The target is a bacterial HIT family hydrolase: MTETHCVFCRIVAGEIPSTRVIEDARTLCFMDINPATPGHCLVIPKIHRENIYTMAEDECLDVMRTTKRVVDAIASTLKPEGLNLLQANGLHAWQTVFHFHIHVIPRYVNDPIKLPWIPRHGDAEEVRRNGERIRSFFG

The starting binder is a nanobody, numbered sequentially along its chain: EVQLVESGGGLVQAGGSLRLFCAASGFSVSLYLIAWLRQAPGKRREWVALIALDGELRYADSVKDRFTISRDNAKNTVSLQMNSLKPEDTAIYFCARFSILAGELWGQGTQVTVSS

Computed backbone of the complex, before any changes:
């Protein structure tokens, strides 16, 4: 009971209608039906992958290639003043559909989007230690 | 006012059942992932059940086949049916909503106590 309950898999299969933008053999871009701003769309792999940890590197590259093409098309047509790419992995990163997807969100002056992240002054020693820990994974 | 309010908690004997309710105001539950989480004394808050934005239902292994999450869009509520309750289910139960754009919103919690 994995992909048969996934709305994105059903969209890929044509079982649920969608407004498709572009696709290739391995990826699909379609419009979000509950958009944050005009032009909000989603780029997904056609294969069901829950999050970035289950994606193969080449699948990530395919999705990012399609994302770039969509971003360029949005820039040329809708001409937003800015654009966000957002992707979440896991409940506590606020992932709400468990099929990997990149949100492409065009931004406009005075749009209603308020991101909830609050930057904080960093502790230089903690930043350095965390950087060294991550770097050590690569040897 | 944007808020979530839990209800239905209480004291129940092991093997019993309770139904929790989460009432949302100021937004539609159908536009968010809604989850139930719980926190037992001295323990970290843990996820127990959720309805994903696309309607997928997920349950923590510890509550699978005993708990059922459901959504009533007309009443703008989410509920958690808890059957075959065990003392280890004793916790404060929280309803929460999640969105990559809006962040998270939590209710105040409702106490569930399961006596042996």
């Amino acid at each position: 009971m994995t992909e048969t309950h996934c709305v994105f898999c059903r969209i890929v299969a044509g079982e649920i209608p969608s407004t498709r933008v572009i696709e290739d053999a391995r990826t699909l871009c379609f419009m979000d039906i509950n958009p944050a701003t005009p032009g909000h769309c989603l780029v997904i792999p056609k294969i069901h992958r829950e999050n970035i940890y289950t994606m193969a590197e080449d699948e990530c590259l395919d999705v990012m290639r399609t994302t770039k093409r969509v971003v360029d098309a949005i820039a040329s047509t809708l001409k937003p003043e800015g654009l966000n790419l957002l992707q979440a992995n896991g409940l506590h990163a606020w992932q709400t559909v468990f099929h990997f997807h990149i949100h492409v969100i065009p931004r406009y002056v005075n749009d209603p989007i308020k991101l909830p992240w609050i930057p904080r002054h960093g502790d230089a020693e903690e930043v350095r230690r965390n950087g060294e820990r991550i770097r050590s994974f690569f040897g | 006012e944007v808020q979530l309010v839990e209800s239905g908690g209480g004291l129940v004997q092991a093997g019993g059942s309770l139904r929790l309710f989460c009432a949302a105001s100021g937004f539609s539950v159908s536009l968010y992932l809604i989850a139930w989480l719980r926190q037992a004394p001295g323990k970290r808050r843990e996820w127990v059940a959720l309805i994903a934005l696309d309607g997928e239902l997920r349950y923590a292994d510890s509550v699978k086949d005993r708990f059922t999450i459901s959504r009533d869009n007309a009443k703008n509520t989410v509920s958690l049916q808890m059957n075959s309750l065990k003392p280890e289910d004793t916790a404060i139960y929280f309803c929460a909503r999640f969105s990559i754009l809006a962040g998270e919103l939590w209710g105040q919690g409702t106490q569930v106590t399961v006596s042996s």

All structures and outcomes here come from computational prediction of the binding interface, not from measurement.

## Round 1: Leu57Ile, Ile100Glu and Leu101Ile

In the binder's CDR3, Ile100 lies against target Leu86, Gln87, Ala88 and His103, and Leu101 against target Ala36 and Ile105. Leu57, in CDR2, has no stable contact. Together, the three mutations are flagged as a possible affinity gain, and this design becomes the current lead.

Glu100 hydrogen-bonds to target His101, His103 and Thr96, including the threonine's backbone. Ile101 keeps only Ile105, and Ile57 remains uninvolved. A carboxylate satisfying these polar groups is the likeliest source of the gain, though this round cannot separate the mutations.

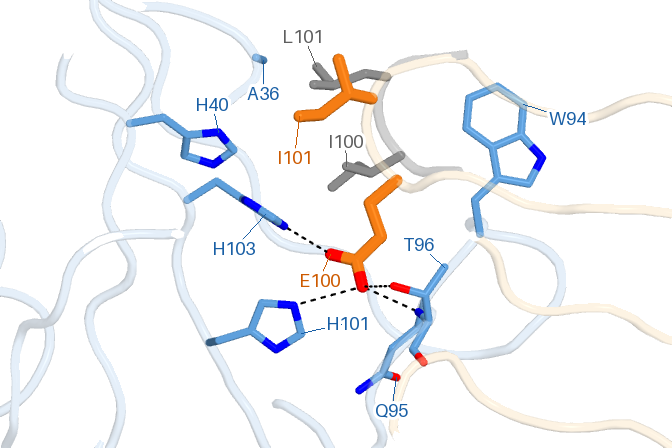
Ile100Glu and Leu101Ile near target Thr96, His101 and His103, with old side chains gray, new ones orange and target residues blue. These views use one predicted model apiece and draw its polar contacts as dashes; the discussion ignores those that don't recur across predictions.

## Round 2: Leu33Asn, Asp54Asn and Glu100Tyr

Leu33, in CDR1, touches target Leu91, Thr96 and Phe98. Asp54, in CDR2, hydrogen-bonds to the backbone of target Val7, while Glu100 holds its polar network. Scoring places the triple mutant's predicted binding far below the current lead's.

No reliable bound arrangement emerges, so there are no contacts to interpret. Tyrosine may be too bulky for the glutamate's site, but any of the mutations could be responsible.

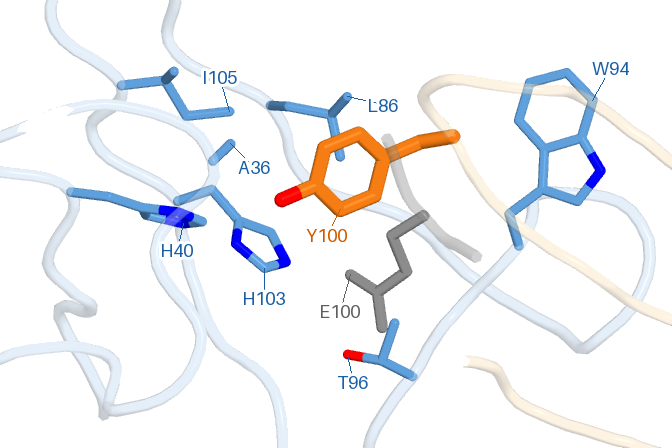
Glu100Tyr near target Leu86, Thr96 and His103.

## Round 3: Leu31Lys, Asp54Ser and Arg58Leu

Leu31, in CDR1, rests on target Asn34, and Asp54 on target Val7. Arg58, in CDR2, forms a salt bridge with target Glu50 and lies against target Phe98. With these mutations, predicted binding drops sharply.

Leu58 keeps the aromatic contact but loses the salt bridge, Ser54 loses the hydrogen bond to Val7, and Lys31 has no steady partner. Binder Leu53 also loses its backbone hydrogen bond to target Thr96, suggesting that CDR2 sits less well.

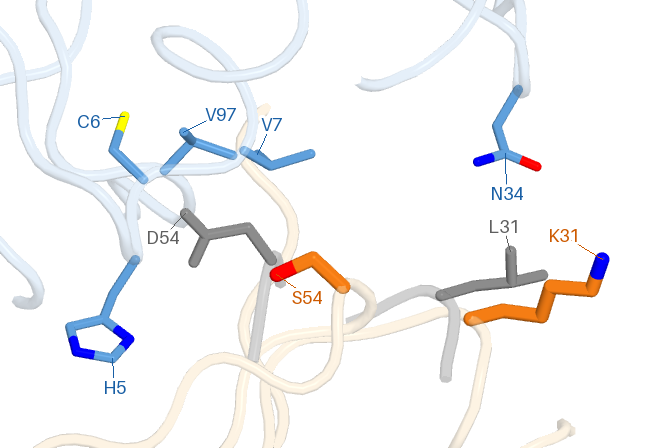
Asp54Ser and Leu31Lys with target Val7, Asn34 and Val97.

## Round 4: Leu33Gln

Binder Leu33, nestled among target Leu91, Thr96 and Phe98, now changes alone. Glutamine here is expected to weaken the complex greatly.

Gln33 keeps Thr96 and gains a hydrogen bond to the backbone of target Gln95, but gives up Leu91 and Phe98. The new bond apparently cannot repay the lost hydrophobic packing.

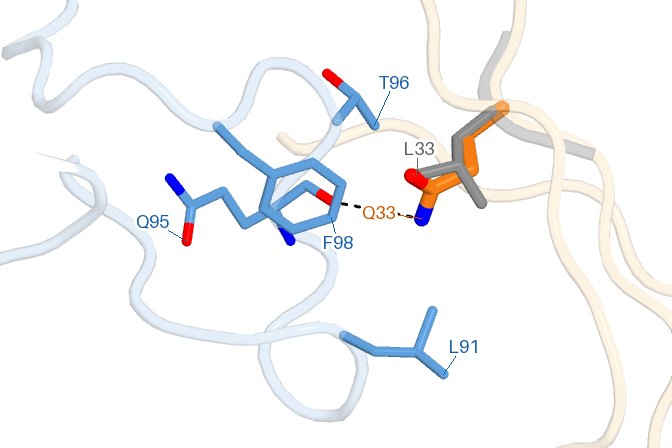
Leu33Gln among target Leu91, Gln95, Thr96 and Phe98.

## Round 5: Leu53His, Glu100Asn and Ile101Thr

Leu53, in CDR2, pairs its backbone with target Thr96 and touches Val97. Glu100 bonds to target Thr96, His101 and His103, and Ile101 meets target Ile105. The combination is flagged for a possible large loss of affinity.

The prediction yields no trustworthy complex. Shorter, neutral asparagine may fail to sustain the glutamate's network, but its share of the loss is unknown.

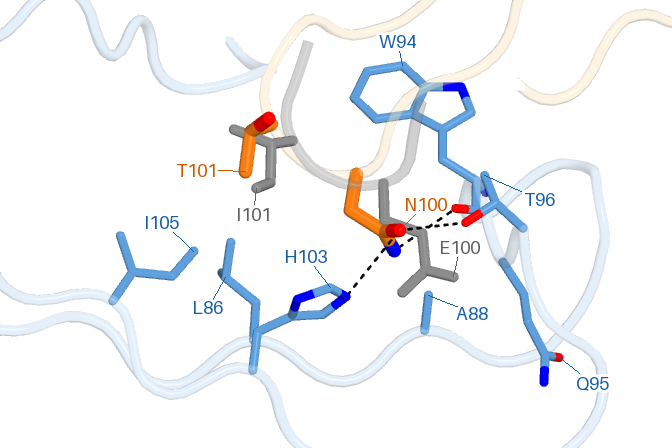
Glu100Asn and Ile101Thr near target Thr96, His103 and Ile105.

## Round 6: Arg58Asp

This mutation reverses the charge of the binder residue that pairs with target Glu50 and leans on target Phe98. Its computed binding falls far below that of the current lead.

Asp58 holds neither partner. It is probably too short to reach the ring, and its negative charge may repel Glu50.

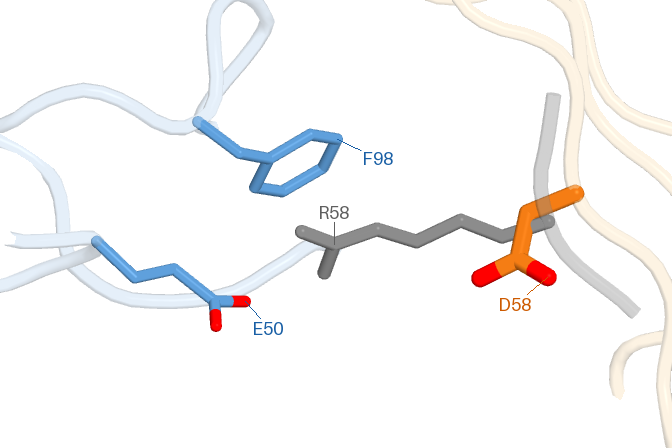
Arg58Asp beside target Glu50 and Phe98.

## Round 7: Asp54Gly

Binder Asp54 touches target Val7 and hydrogen-bonds to its backbone; glycine removes the side chain altogether. Predicted binding rises, and Asp54Gly joins the first round's mutations in the current lead.

Gly54 only grazes Val7, so the contacts do not explain the gain. Glycine may let the CDR2 turn adopt a more comfortable shape, or spare the cost of stripping water from a carboxylate.

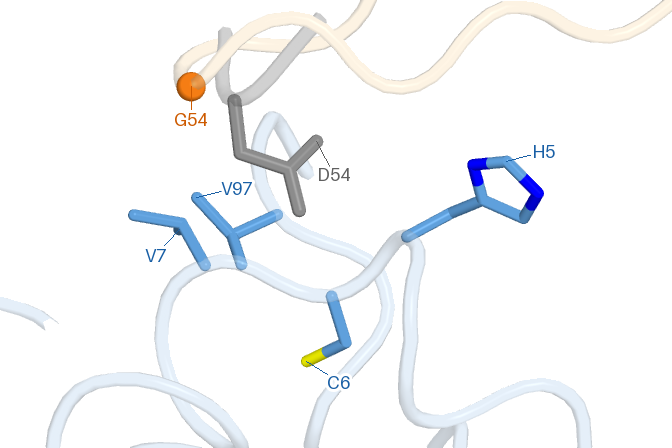
Asp54Gly near target His5, Val7 and Val97.

## Round 8: Gly54Leu

The new Gly54, only just in reach of target Val7, becomes leucine. This mutation is expected to weaken the complex substantially.

Leu54 does press against Val7, but its neighbors pay. Binder Leu53 loses target Val97 and the backbone bond to Thr96, and binder Ala52 loses target Phe98. A bulky hydrophobic side chain here seems to displace the loop.

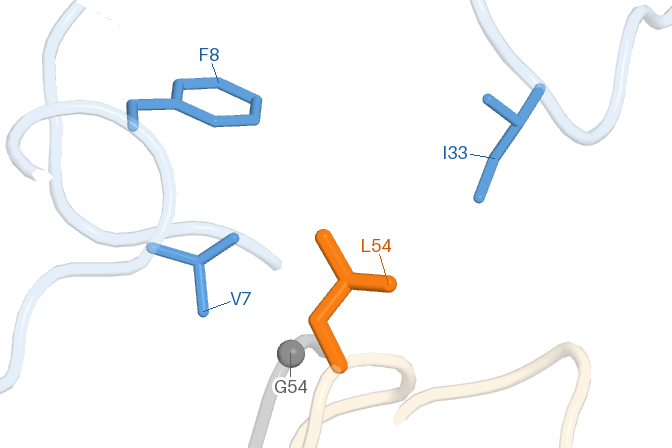
Gly54Leu with target Val7, Phe8 and Ile33.

## Round 9: Glu100Leu

Binder Glu100, hydrogen-bonded to target Thr96, His101 and His103, is exchanged for a nonpolar residue. The prediction flags a possible affinity loss.

Leu100 settles against target Leu86, Trp94 and His103, but its side chain cannot hydrogen-bond. The site thus appears to accommodate a hydrophobe while preferring glutamate, which supports the reading of round 1.

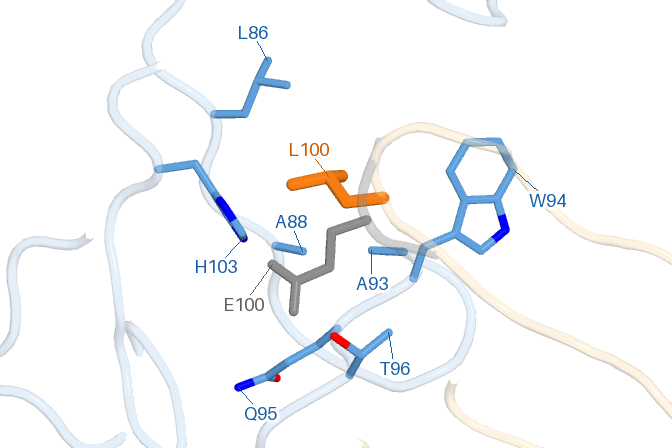
Glu100Leu among target Leu86, Trp94, Thr96 and His103.

## Round 10: Phe98Gly

The binder's own Phe98, in CDR3, lies against target Leu91 and Trp94. Scoring puts the glycine variant below the current lead in predicted binding.

Gly98 merely brushes target Trp94 and Thr96, and binder Leu33 trades target Phe98 for Trp94. The ring probably both covers hydrophobic surface and keeps its neighbors in place.

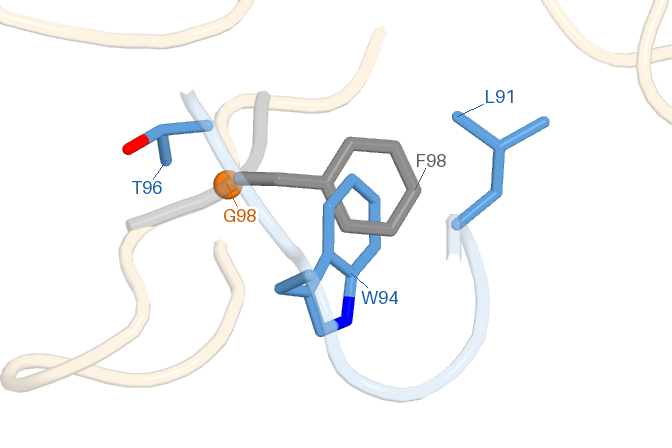
Binder Phe98Gly near target Leu91, Trp94 and Thr96.

## Round 11: Leu53Lys

Binder Leu53 touches target Thr96 and Val97 and shares a backbone hydrogen bond with Thr96. With lysine in its place, modelled binding stays about level, and the current lead is kept.

Lys53 preserves all these contacts. The hydrogen bond needs no particular side chain, and lysine's long carbon stem can plausibly stand in for leucine.

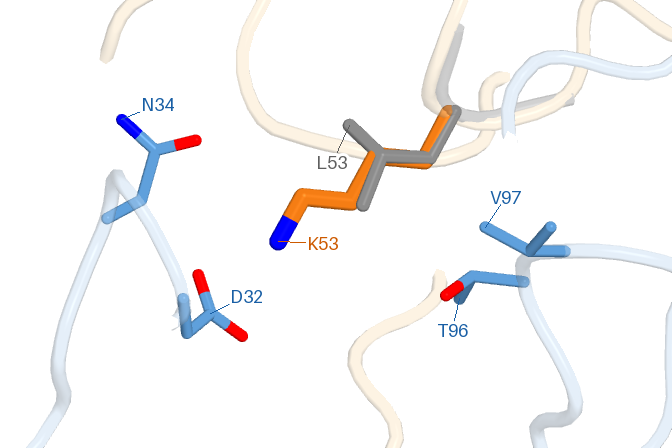
Leu53Lys with target Asp32, Asn34, Thr96 and Val97.

## Round 12: Leu31Lys

This mutation from round 3 returns alone, replacing the leucine that rests on target Asn34. It is expected to leave the strength of the complex essentially unchanged, and is not carried forward.

Lys31 makes only glancing contact with Asn34, so that packing seems to matter little. The loss in round 3 more likely involves Asp54Ser, Arg58Leu or both.

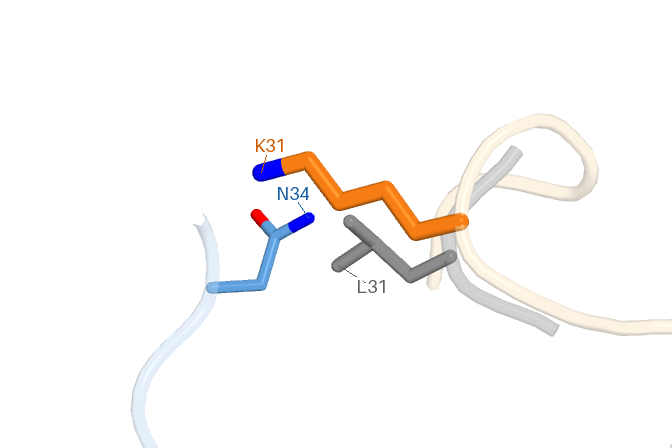
Leu31Lys beside target Asn34.

## Round 13: Leu33Lys, Arg58Lys and Gly103Lys

Binder Leu33 and Arg58 both touch target Phe98, with Leu33 also on Leu91 and Thr96, and Arg58 paired with Glu50. Gly103, in CDR3, skims target Trp94 and Pro116. The three lysines are flagged for a possible steep fall in affinity.

No dependable binding geometry is found. A charge in Leu33's hydrophobic surroundings is a reasonable suspect given round 4, though the other mutations may contribute.

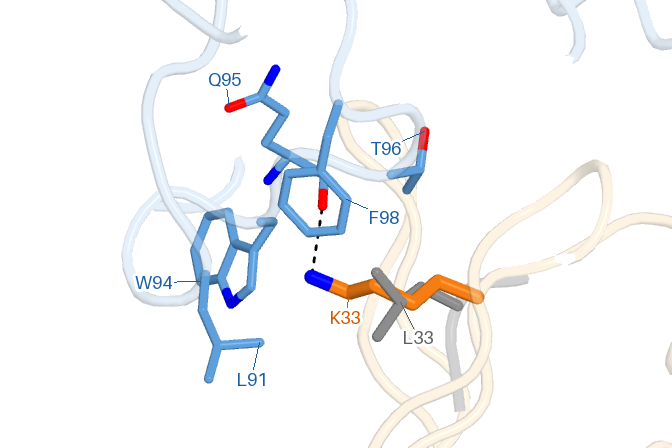
Leu33Lys among target Leu91, Trp94, Thr96 and Phe98.

## Round 14: Ile34Thr

Binder Ile34, in CDR1, has no lasting contact with the target. Threonine is predicted to bind about as well, and the current lead stands.

Thr34 likewise stays out of the interface, which probably explains the indifference.

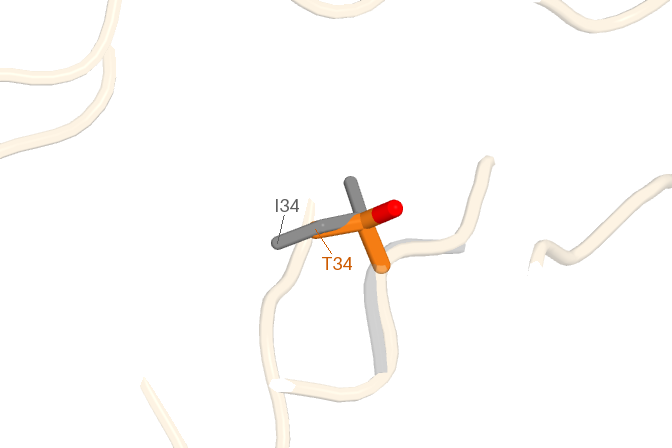
Ile34Thr, with no target residue near enough to draw.

## Round 15: Ala52Gln

Ala52, in the binder's CDR2, sits against target Phe98. With glutamine here, predicted binding holds roughly steady, so alanine stays.

Gln52 keeps that contact and adds a hydrogen bond to the same residue's backbone, perhaps offset by the cost of desolvating and ordering a longer side chain. A hydrogen bond from binder Glu104 to target Trp94 also appears, as it does in several other variants that bring no gain.

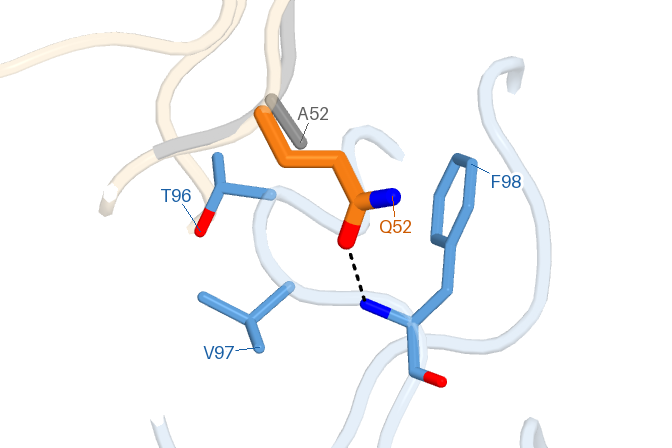
Ala52Gln beside target Thr96, Val97 and Phe98.

## What the predictions favor

The best design overall carries Asp54Gly, Leu57Ile, Ile100Glu and Leu101Ile: EVQLVESGGGLVQAGGSLRLFCAASGFSVSLYLIAWLRQAPGKRREWVALIALGGEIRYADSVKDRFTISRDNAKNTVSLQMNSLKPEDTAIYFCARFSEIAGELWGQGTQVTVSS

Its interface is confidently modelled, and it is predicted to bind better than the starting nanobody.

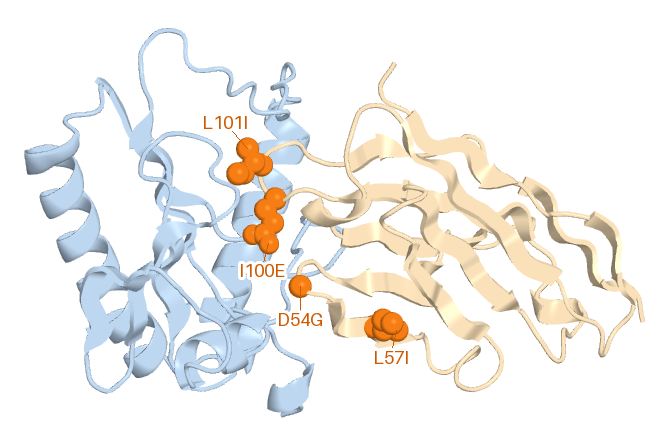
The final complex, with the target pale blue, the binder pale orange and side chains that differ from the start as orange spheres.

The predictions favor a binder that covers target Leu91, Trp94 and Phe98 with nonpolar side chains: leucine at 33 and phenylalanine at 98, alongside the unvaried Trp47 and Leu50. They also favor two well-placed charges, glutamate at 100 for target Thr96, His101 and His103, and arginine at 58 for target Glu50. In CDR2, glycine does best of the residues tried at 54, with the backbone of residue 53 bonded to target Thr96.

Binder positions 31, 34, 52 and 53 tolerate the single mutations tried. The changes to avoid are a polar residue at 33, an acid at 58, a bulky hydrophobe at 54, and removal of the ring at 98 or the carboxylate at 100. In these predictions, a new contact does not pay when it costs the hydrophobic packing or polar network already in place.